# Reshaping a nanobody against a Methylobacterium integron protein

The target was a protein annotated as "integron" from an unclassified *Methylobacterium*, and the sequence used may be just one domain of it.

Target sequence: MNVPILMRGAIGEDACSETGKVIEVDPGIESFLPVQSGPGETPFREIGRLHNGDAVKVCEKIGPWIGIVYGSAPLGCRTTILVPVEQAYTGPCDHGWIMARNVNIDTK

The site consisted almost entirely of loops. It took in the target's N-terminal stretch (Met1 to Pro4, Leu6 and Arg8), a segment from Pro39 to Phe44 and another from Glu86 to Ala88, along with Ile62 on a strand.

The binder was a nanobody, numbered here sequentially along its chain and not by an antibody scheme.

Starting design: QVQLVESGGGLVRPGGSLRLSCAASGSISSLFFMGWYRQAPGKQRELVARIFSSGYLEYADSVKGRFTISRDNAKNAVYLQMNSLKPEDTAVYYCNAIDISGEPKEYWGQGTQVTVSS

Structure prediction before any mutation:
Amino acid sequence: MNVPILMRGAIGEDACSETGKVIEVDPGIESFLPVQSGPGETPFREIGRLHNGDAVKVCEKIGPWIGIVYGSAPLGCRTTILVPVEQAYTGPCDHGWIMARNVNIDTK
Amino acid sequence: QVQLVESGGGLVRPGGSLRLSCAASGSISSLFFMGWYRQAPGKQRELVARIFSSGYLEYADSVKGRFTISRDNAKNAVYLQMNSLKPEDTAVYYCNAIDISGEPKEYWGQGTQVTVSS
Repeated sequence: MNVPILMRGAIGEDACSETGKVIEVDPGIESFLPVQSGPGETPFREIGRLHNGDAVKVCEKIGPWIGIVYGSAPLGCRTTILVPVEQAYTGPCDHGWIMARNVNIDTK
Repeated sequence: QVQLVESGGGLVRPGGSLRLSCAASGSISSLFFMGWYRQAPGKQRELVARIFSSGYLEYADSVKGRFTISRDNAKNAVYLQMNSLKPEDTAVYYCNAIDISGEPKEYWGQGTQVTVSS
């Protein structure tokens, strides 16, 4: 079960303009933060993995969960709003859901 | 704590139409999304359409332009209008919902058979 990252904003704006770094990943045997297919645990599932210090772009927030775009692509992740309606992210970068507590938002 | 009951399935010829209904035992306004999955014999269950609490709609590519999902909060119901039906639309159609207000809770209906055959 996958929940799309919805992009919102005015035409020409970056829908995911807030950036941050992954923090507070437990240093246990598996030192990674699961990226979920939706804003929660079961029935959502792990679709990616992040580590402390990994960069993320924040696109939306639902309760304690944030929808993120991460990774890189040759021409960028393409998070700019092109039409004046709410749309799913369909760009070339990875996307998914993590808890807001695991992200430290970058200062300007 | 939410029960989902589908209705409106049946046998129809190619090119025909059906309207599926999904009635919920509780308020659907608190559900994060509701929608329809389908499963043909020997295949995995696949998303057909869903409507989010925000009003965002999502359709499988195979049904875009032919199927329309809608919601009526007053009647605690979600509908799937299926037009231009094809033999490949033959499946059991399941109503599905998720509540994420606390720990996520997923709900499934019992399913309704849709058969499209000449």

All structures and binding outcomes below came from computational prediction, and none was measured in an assay. In each round, a script made substitutions in the best design so far, the incumbent, and the variant was compared with it.

## Round 1: S54M

S54M was predicted to be very harmful. The binder's Ser54, in CDR2, had only grazed the target's Leu6 and Glu86, and with methionine there the nanobody could not be placed with confidence. The longer side chain may have needed more room than this spot offered. The starting design remained the incumbent.

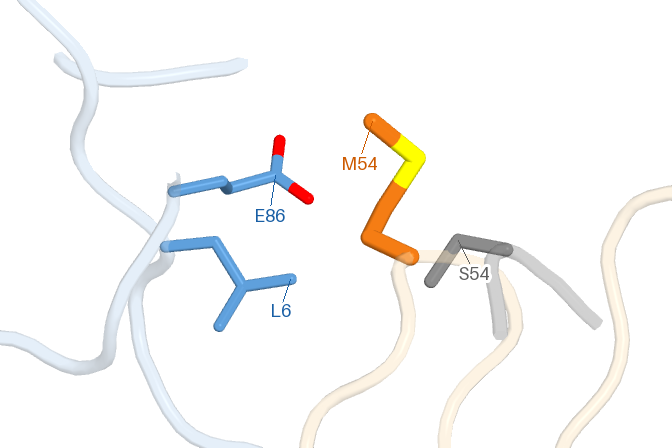
S54M near the target's Leu6 and Glu86, with the old side chain in gray, the new one in orange and target residues in blue. Only one of the repeated predictions is pictured each time, with dashes for its possible hydrogen bonds; only those that persist from model to model count as bonds in the text.

## Round 2: R50N

The prediction for R50N was also severely harmful, and it was dropped. Arg50, in the binder's CDR2, had made a hydrogen bond to the backbone of the target's Asn2. The variant had no reliable pose. Asparagine can donate hydrogen bonds too, but it was probably too short to reach the same partner.

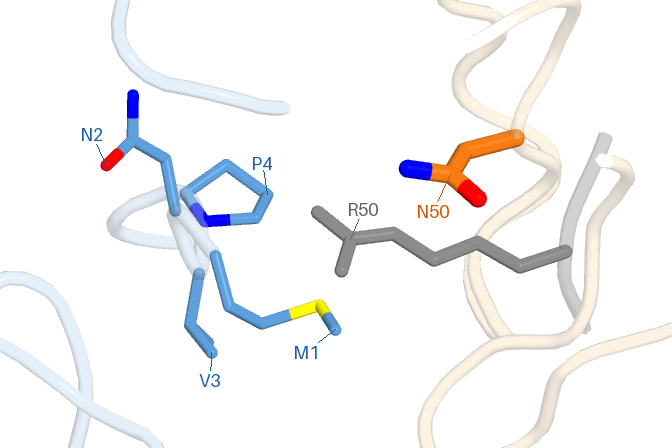
R50N beside the target's Met1, Asn2, Val3 and Pro4.

## Round 3: F52I/N96Y

Together, F52I and N96Y were predicted to be very harmful, so neither was kept. The binder's Phe52 (CDR2) had rested on the target's Pro4, while Asn96 (CDR3) had brushed the target's Met1. No dependable binding mode emerged. Losing the ring or adding a bulky tyrosine could each have been responsible, and this round could not separate them.

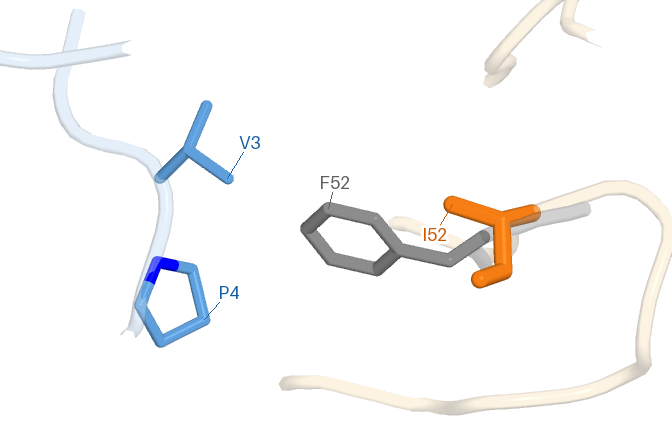
F52I near the target's Val3 and Pro4, with the variant laid onto the earlier design's pose.

## Round 4: Y56R

Y56R came out as highly harmful in the prediction and was discarded. Tyr56, in the binder's CDR2, had lain against the target's Leu6, whereas the arginine variant never settled convincingly on the target. A flexible, charged side chain was plausibly a poor substitute for a flat ring beside leucine.

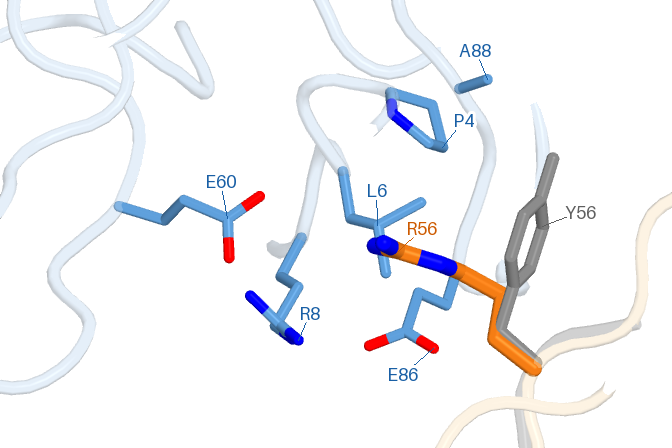
Y56R laid onto the earlier design's pose, among the target's Pro4, Leu6, Arg8, Glu60, Glu86 and Ala88.

## Round 5: F33M

F33M was predicted to be strongly harmful, leaving the incumbent unchanged. The binder's Phe33, in CDR1, had supported the target's Met1, and without it the modelled complex became uncertain. Methionine is also hydrophobic, which suggested that the ring's breadth or rigidity mattered as well.

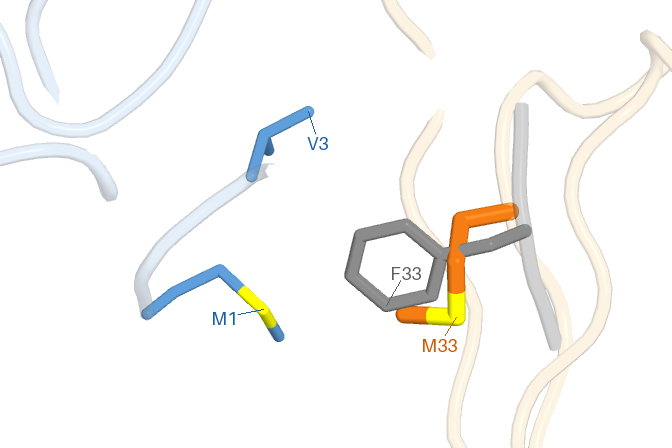
F33M next to the target's Met1 and Val3.

## Round 6: Y56H

Y56H was rejected after a very harmful prediction. Where the binder's tyrosine had met the target's Leu6, histidine gave no trustworthy arrangement. Its ring is aromatic but smaller and more polar, so it may have offered the leucine too little nonpolar surface.

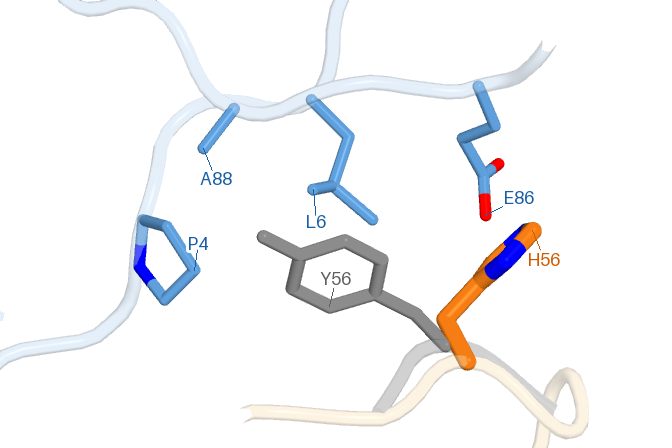
Y56H laid onto the earlier design's pose, near the target's Pro4, Leu6, Glu86 and Ala88.

## Round 7: F32L

F32L was predicted to be helpful, and the variant became the incumbent. In the binder's CDR1, Phe32 had contacted the target's Val3, Pro39 and Ile62. Leucine kept Val3 and Pro39 but let go of Ile62. Elsewhere, the binder's Ile98 lost the target's Pro43 and Phe44, and its Glu106 lost Met1.

These losses did not explain the improvement. A smaller hydrophobic side chain may simply have fitted more comfortably between the two target loops.

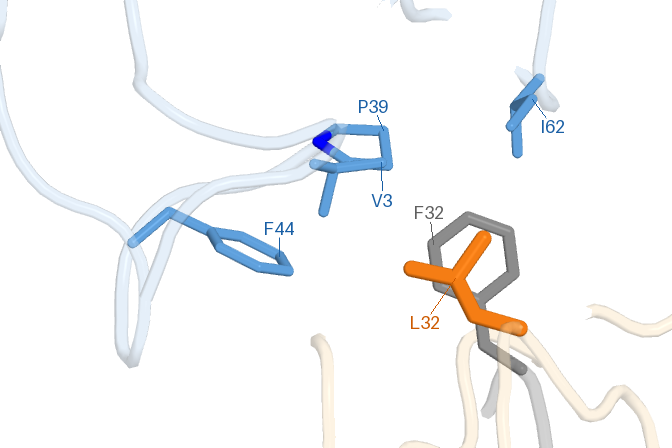
F32L with the target's Val3, Pro39, Phe44 and Ile62.

## Round 8: F52L

On the new incumbent, F52L was predicted to be very harmful and was set aside. The binder's Phe52 had sat against the target's Pro4, and leucine left the docking unresolved. Proline rings often stack well on aromatic faces, an interaction that a branched aliphatic side chain cannot reproduce.

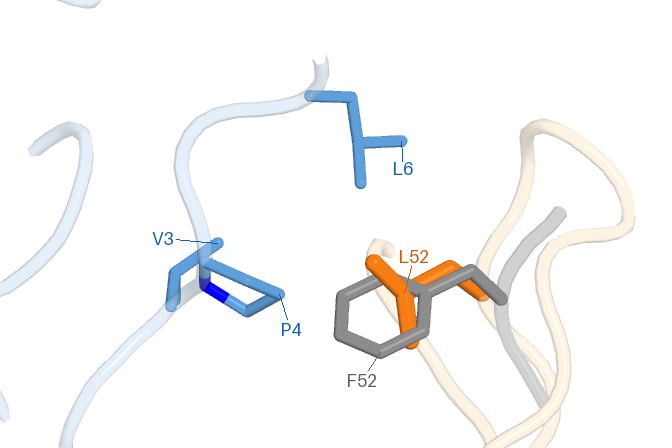
F52L near the target's Val3, Pro4 and Leu6.

## Round 9: F52H

F52H, too, was severely harmful by prediction and went no further. Although histidine kept a ring at the binder position facing the target's Pro4, no credible pose resulted. The proline seemed to prefer the larger, less polar face of phenylalanine.

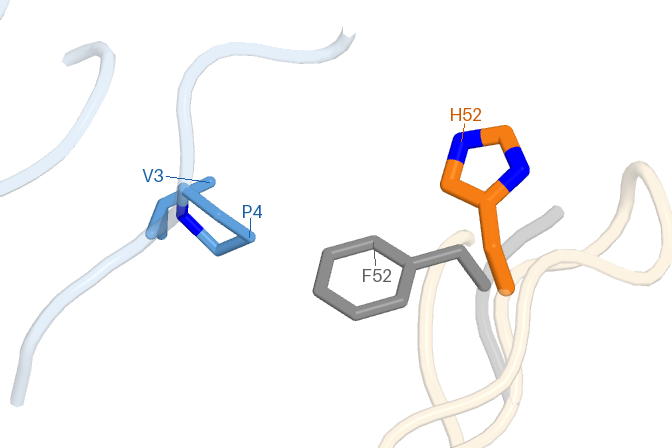
F52H beside the target's Val3 and Pro4, with the variant laid onto the earlier design's pose.

## Round 10: S54F

S54F was predicted to be very harmful, and serine stayed. In this incumbent, the binder's Ser54 formed a hydrogen bond with the target's Glu86. Phenylalanine could not make that bond, and the variant had no well-defined placement. Like methionine earlier, it put nonpolar bulk where a small polar group appeared to belong.

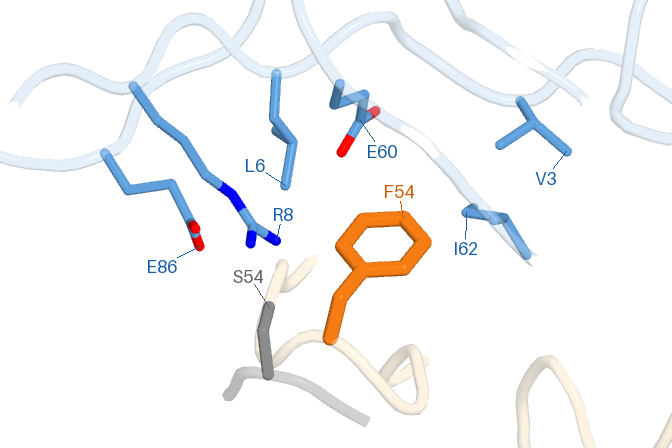
S54F among the target's Val3, Leu6, Arg8, Glu60, Ile62 and Glu86.

## Round 11: Y56F

Y56F was predicted to be harmless, but it brought no clear gain and the incumbent kept its tyrosine. The binder's Tyr56 now touched the target's Leu6, Glu86 and Gln87. Phenylalanine held on to Leu6 and Gln87 while giving up Glu86. The six-membered ring therefore seemed to do most of the work, with the hydroxyl dispensable.

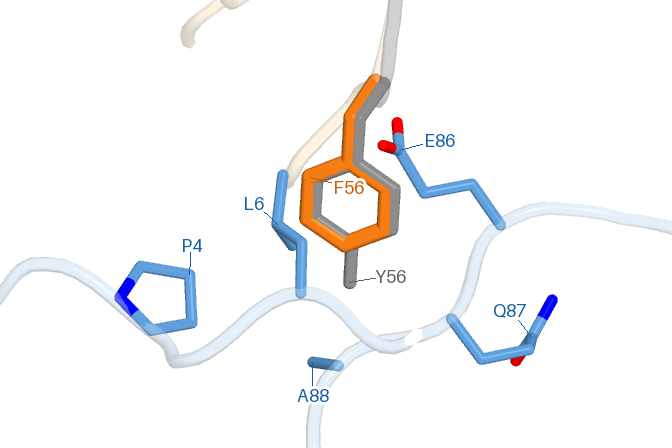
Y56F with the target's Pro4, Leu6, Glu86, Gln87 and Ala88.

## Round 12: N96M/I100V

The CDR3 pair N96M/I100V was predicted to be helpful, and both substitutions were carried forward. The binder's Asn96 had only skimmed the target's Met1, but Met96 settled against it. The binder's Ile100 had been leaning on the target's Ile62, which the shorter Val100 hardly reached.

A flexible, nonpolar partner for Met1 made chemical sense, and trimming position 100 may have eased the loop's fit. Neither substitution was tried alone, so the credit belonged to the pair.

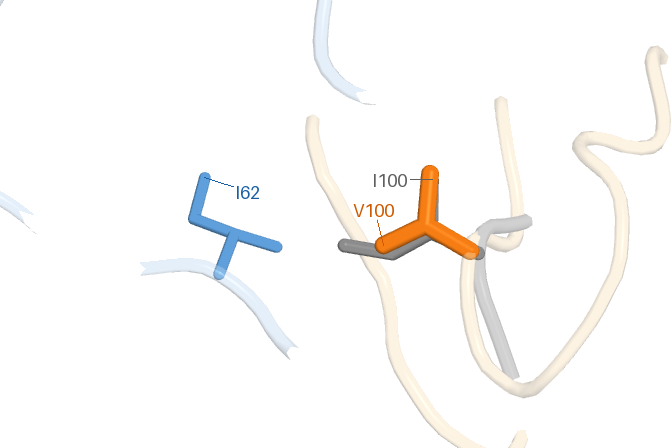
I100V beside the target's Ile62.

## Round 13: Y56I

A very harmful prediction ruled out Y56I. The binder's tyrosine had spanned the target's Leu6, Glu86 and Gln87, while isoleucine produced no reliable complex. Hydrophobicity alone was apparently insufficient without the reach and flat shape of the ring.

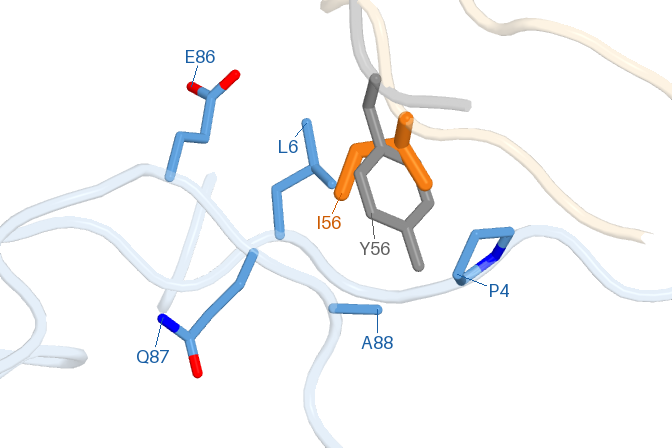
Y56I near the target's Pro4, Leu6, Glu86, Gln87 and Ala88.

## Round 14: Y56V

Y56V was likewise predicted to be highly harmful and was not retained. Valine is shorter still, and it probably could not bridge from the target's Leu6 to Glu86 and Gln87 as the binder's tyrosine had. The pose was again uncertain. Of the replacements tried here, only phenylalanine had been tolerated.

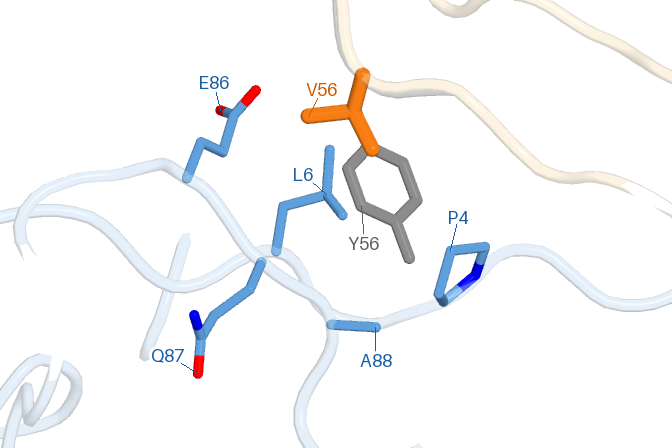
Y56V laid onto the earlier design's pose, with the target's Pro4, Leu6, Glu86, Gln87 and Ala88.

## Round 15: M34V

M34V was predicted to be helpful and joined the incumbent. Neither methionine nor valine at this CDR1 position of the binder kept up any contact with the target. However, the binder's Val100 gained contacts with the target's Pro39 and Phe44. This position usually points into a nanobody's core, so the substitution may have acted indirectly by shifting how the loops sat.

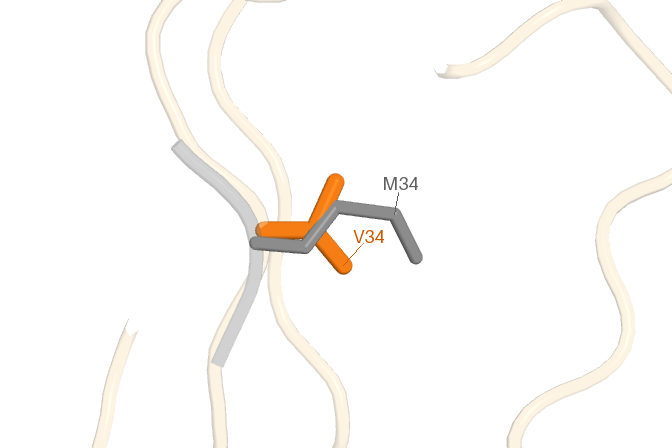
M34V, with no target residue close enough to be drawn.

## Round 16: L31F

The prediction for L31F was helpful, and this variant took over as the incumbent. Position 31, in the binder's CDR1, had no lasting contact with the target before or after, so the contacts offered no explanation. The larger ring might have steadied the loop carrying Leu32 and Phe33.

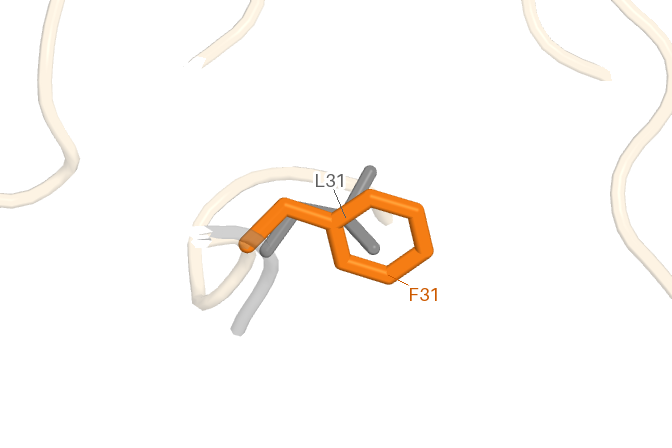
L31F, with no target residue near enough to appear.

## Round 17: L57K/E58D

L57K/E58D, both in CDR2, was predicted to be harmful, and the pair was dropped. The binder's position 57 did not consistently touch the target as either leucine or lysine. Its Glu58 had lain against the target's Pro4, a contact that aspartate, one carbon shorter, lost. That loss was a plausible cause, though an effect of the lysine could not be excluded.

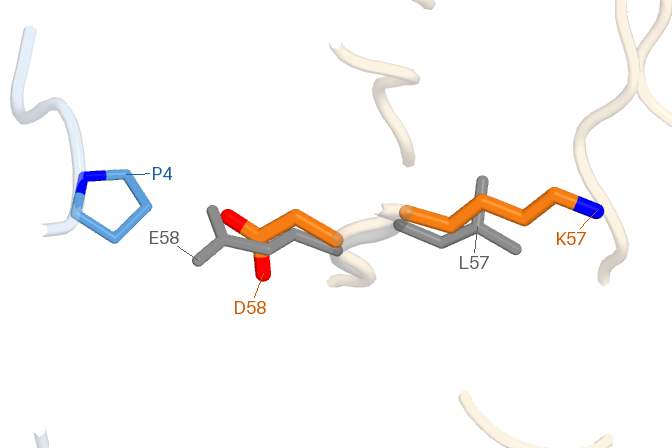
L57K/E58D with the target's Pro4.

## Round 18: F52R

F52R was predicted to be harmful and did not displace the incumbent. In place of phenylalanine's packing against the target's Pro4, the binder's Arg52 made a hydrogen bond to the Pro4 backbone, contacted Leu6 and formed a salt bridge with the target's Glu60. Meanwhile, the binder's Phe33 moved from the target's Met1 to Val3.

Unlike the other variants at position 52, this one kept a defined pose, perhaps thanks to its new polar bonds. They apparently did not make up for the missing ring and the disturbed contact with Met1.

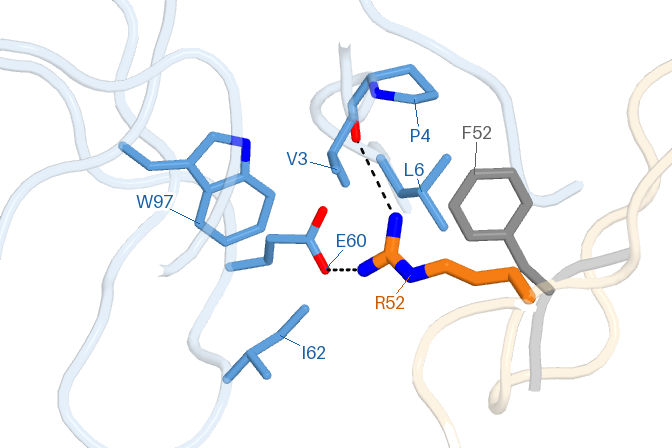
F52R among the target's Val3, Pro4, Leu6, Glu60, Ile62 and Trp97.

## The final design

The best design was the incumbent from round 16, carrying L31F/F32L/M34V/N96M/I100V. It was predicted to bind far better than the starting nanobody, and its interface was modelled with confidence.

Final design: QVQLVESGGGLVRPGGSLRLSCAASGSISSFLFVGWYRQAPGKQRELVARIFSSGYLEYADSVKGRFTISRDNAKNAVYLQMNSLKPEDTAVYYCMAIDVSGEPKEYWGQGTQVTVSS

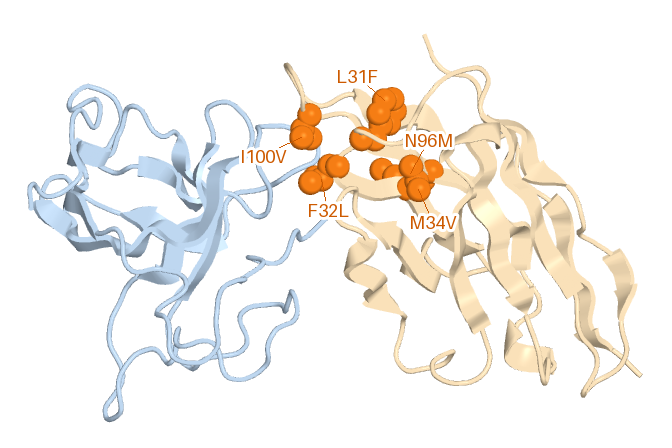
The whole final complex, with the target in pale blue, the binder in pale orange and side chains that differ from the start as orange spheres.

## What this target wants from a binder

The predictions favored a close, largely nonpolar fit around the target's N-terminus. Met1 was met by the binder's Phe33, Met96 and Ile98, and Pro4 by its Phe52 and Glu58. Phenylalanine was preferred at both 33 and 52. Position 56 needed a six-membered aromatic ring, either tyrosine or phenylalanine, against the target's Leu6 and Gln87.

Two polar contacts were worth preserving: the binder's long Arg50 reaching the target's Asn2 backbone, and its small Ser54 bonding to the target's Glu86.

Along the target's loop from Pro39 to Phe44, the favored design used medium and small hydrophobic side chains: the binder's Leu32, which also touched the target's Val3, together with Ile98, Val100 and Pro104. The binder's Glu106 lay against the target's Pro43. Met96 and Val100 were supported only as a pair, while Phe31 and Val34 helped without steadily touching the target.

The predictions argued against shortening Arg50, putting nonpolar bulk at 54, combining Lys57 with Asp58, or trading the rings at 33, 52 and 56 for the aliphatic, charged or histidine side chains tried there. Even a new salt bridge did not compensate for giving up the ring at 52.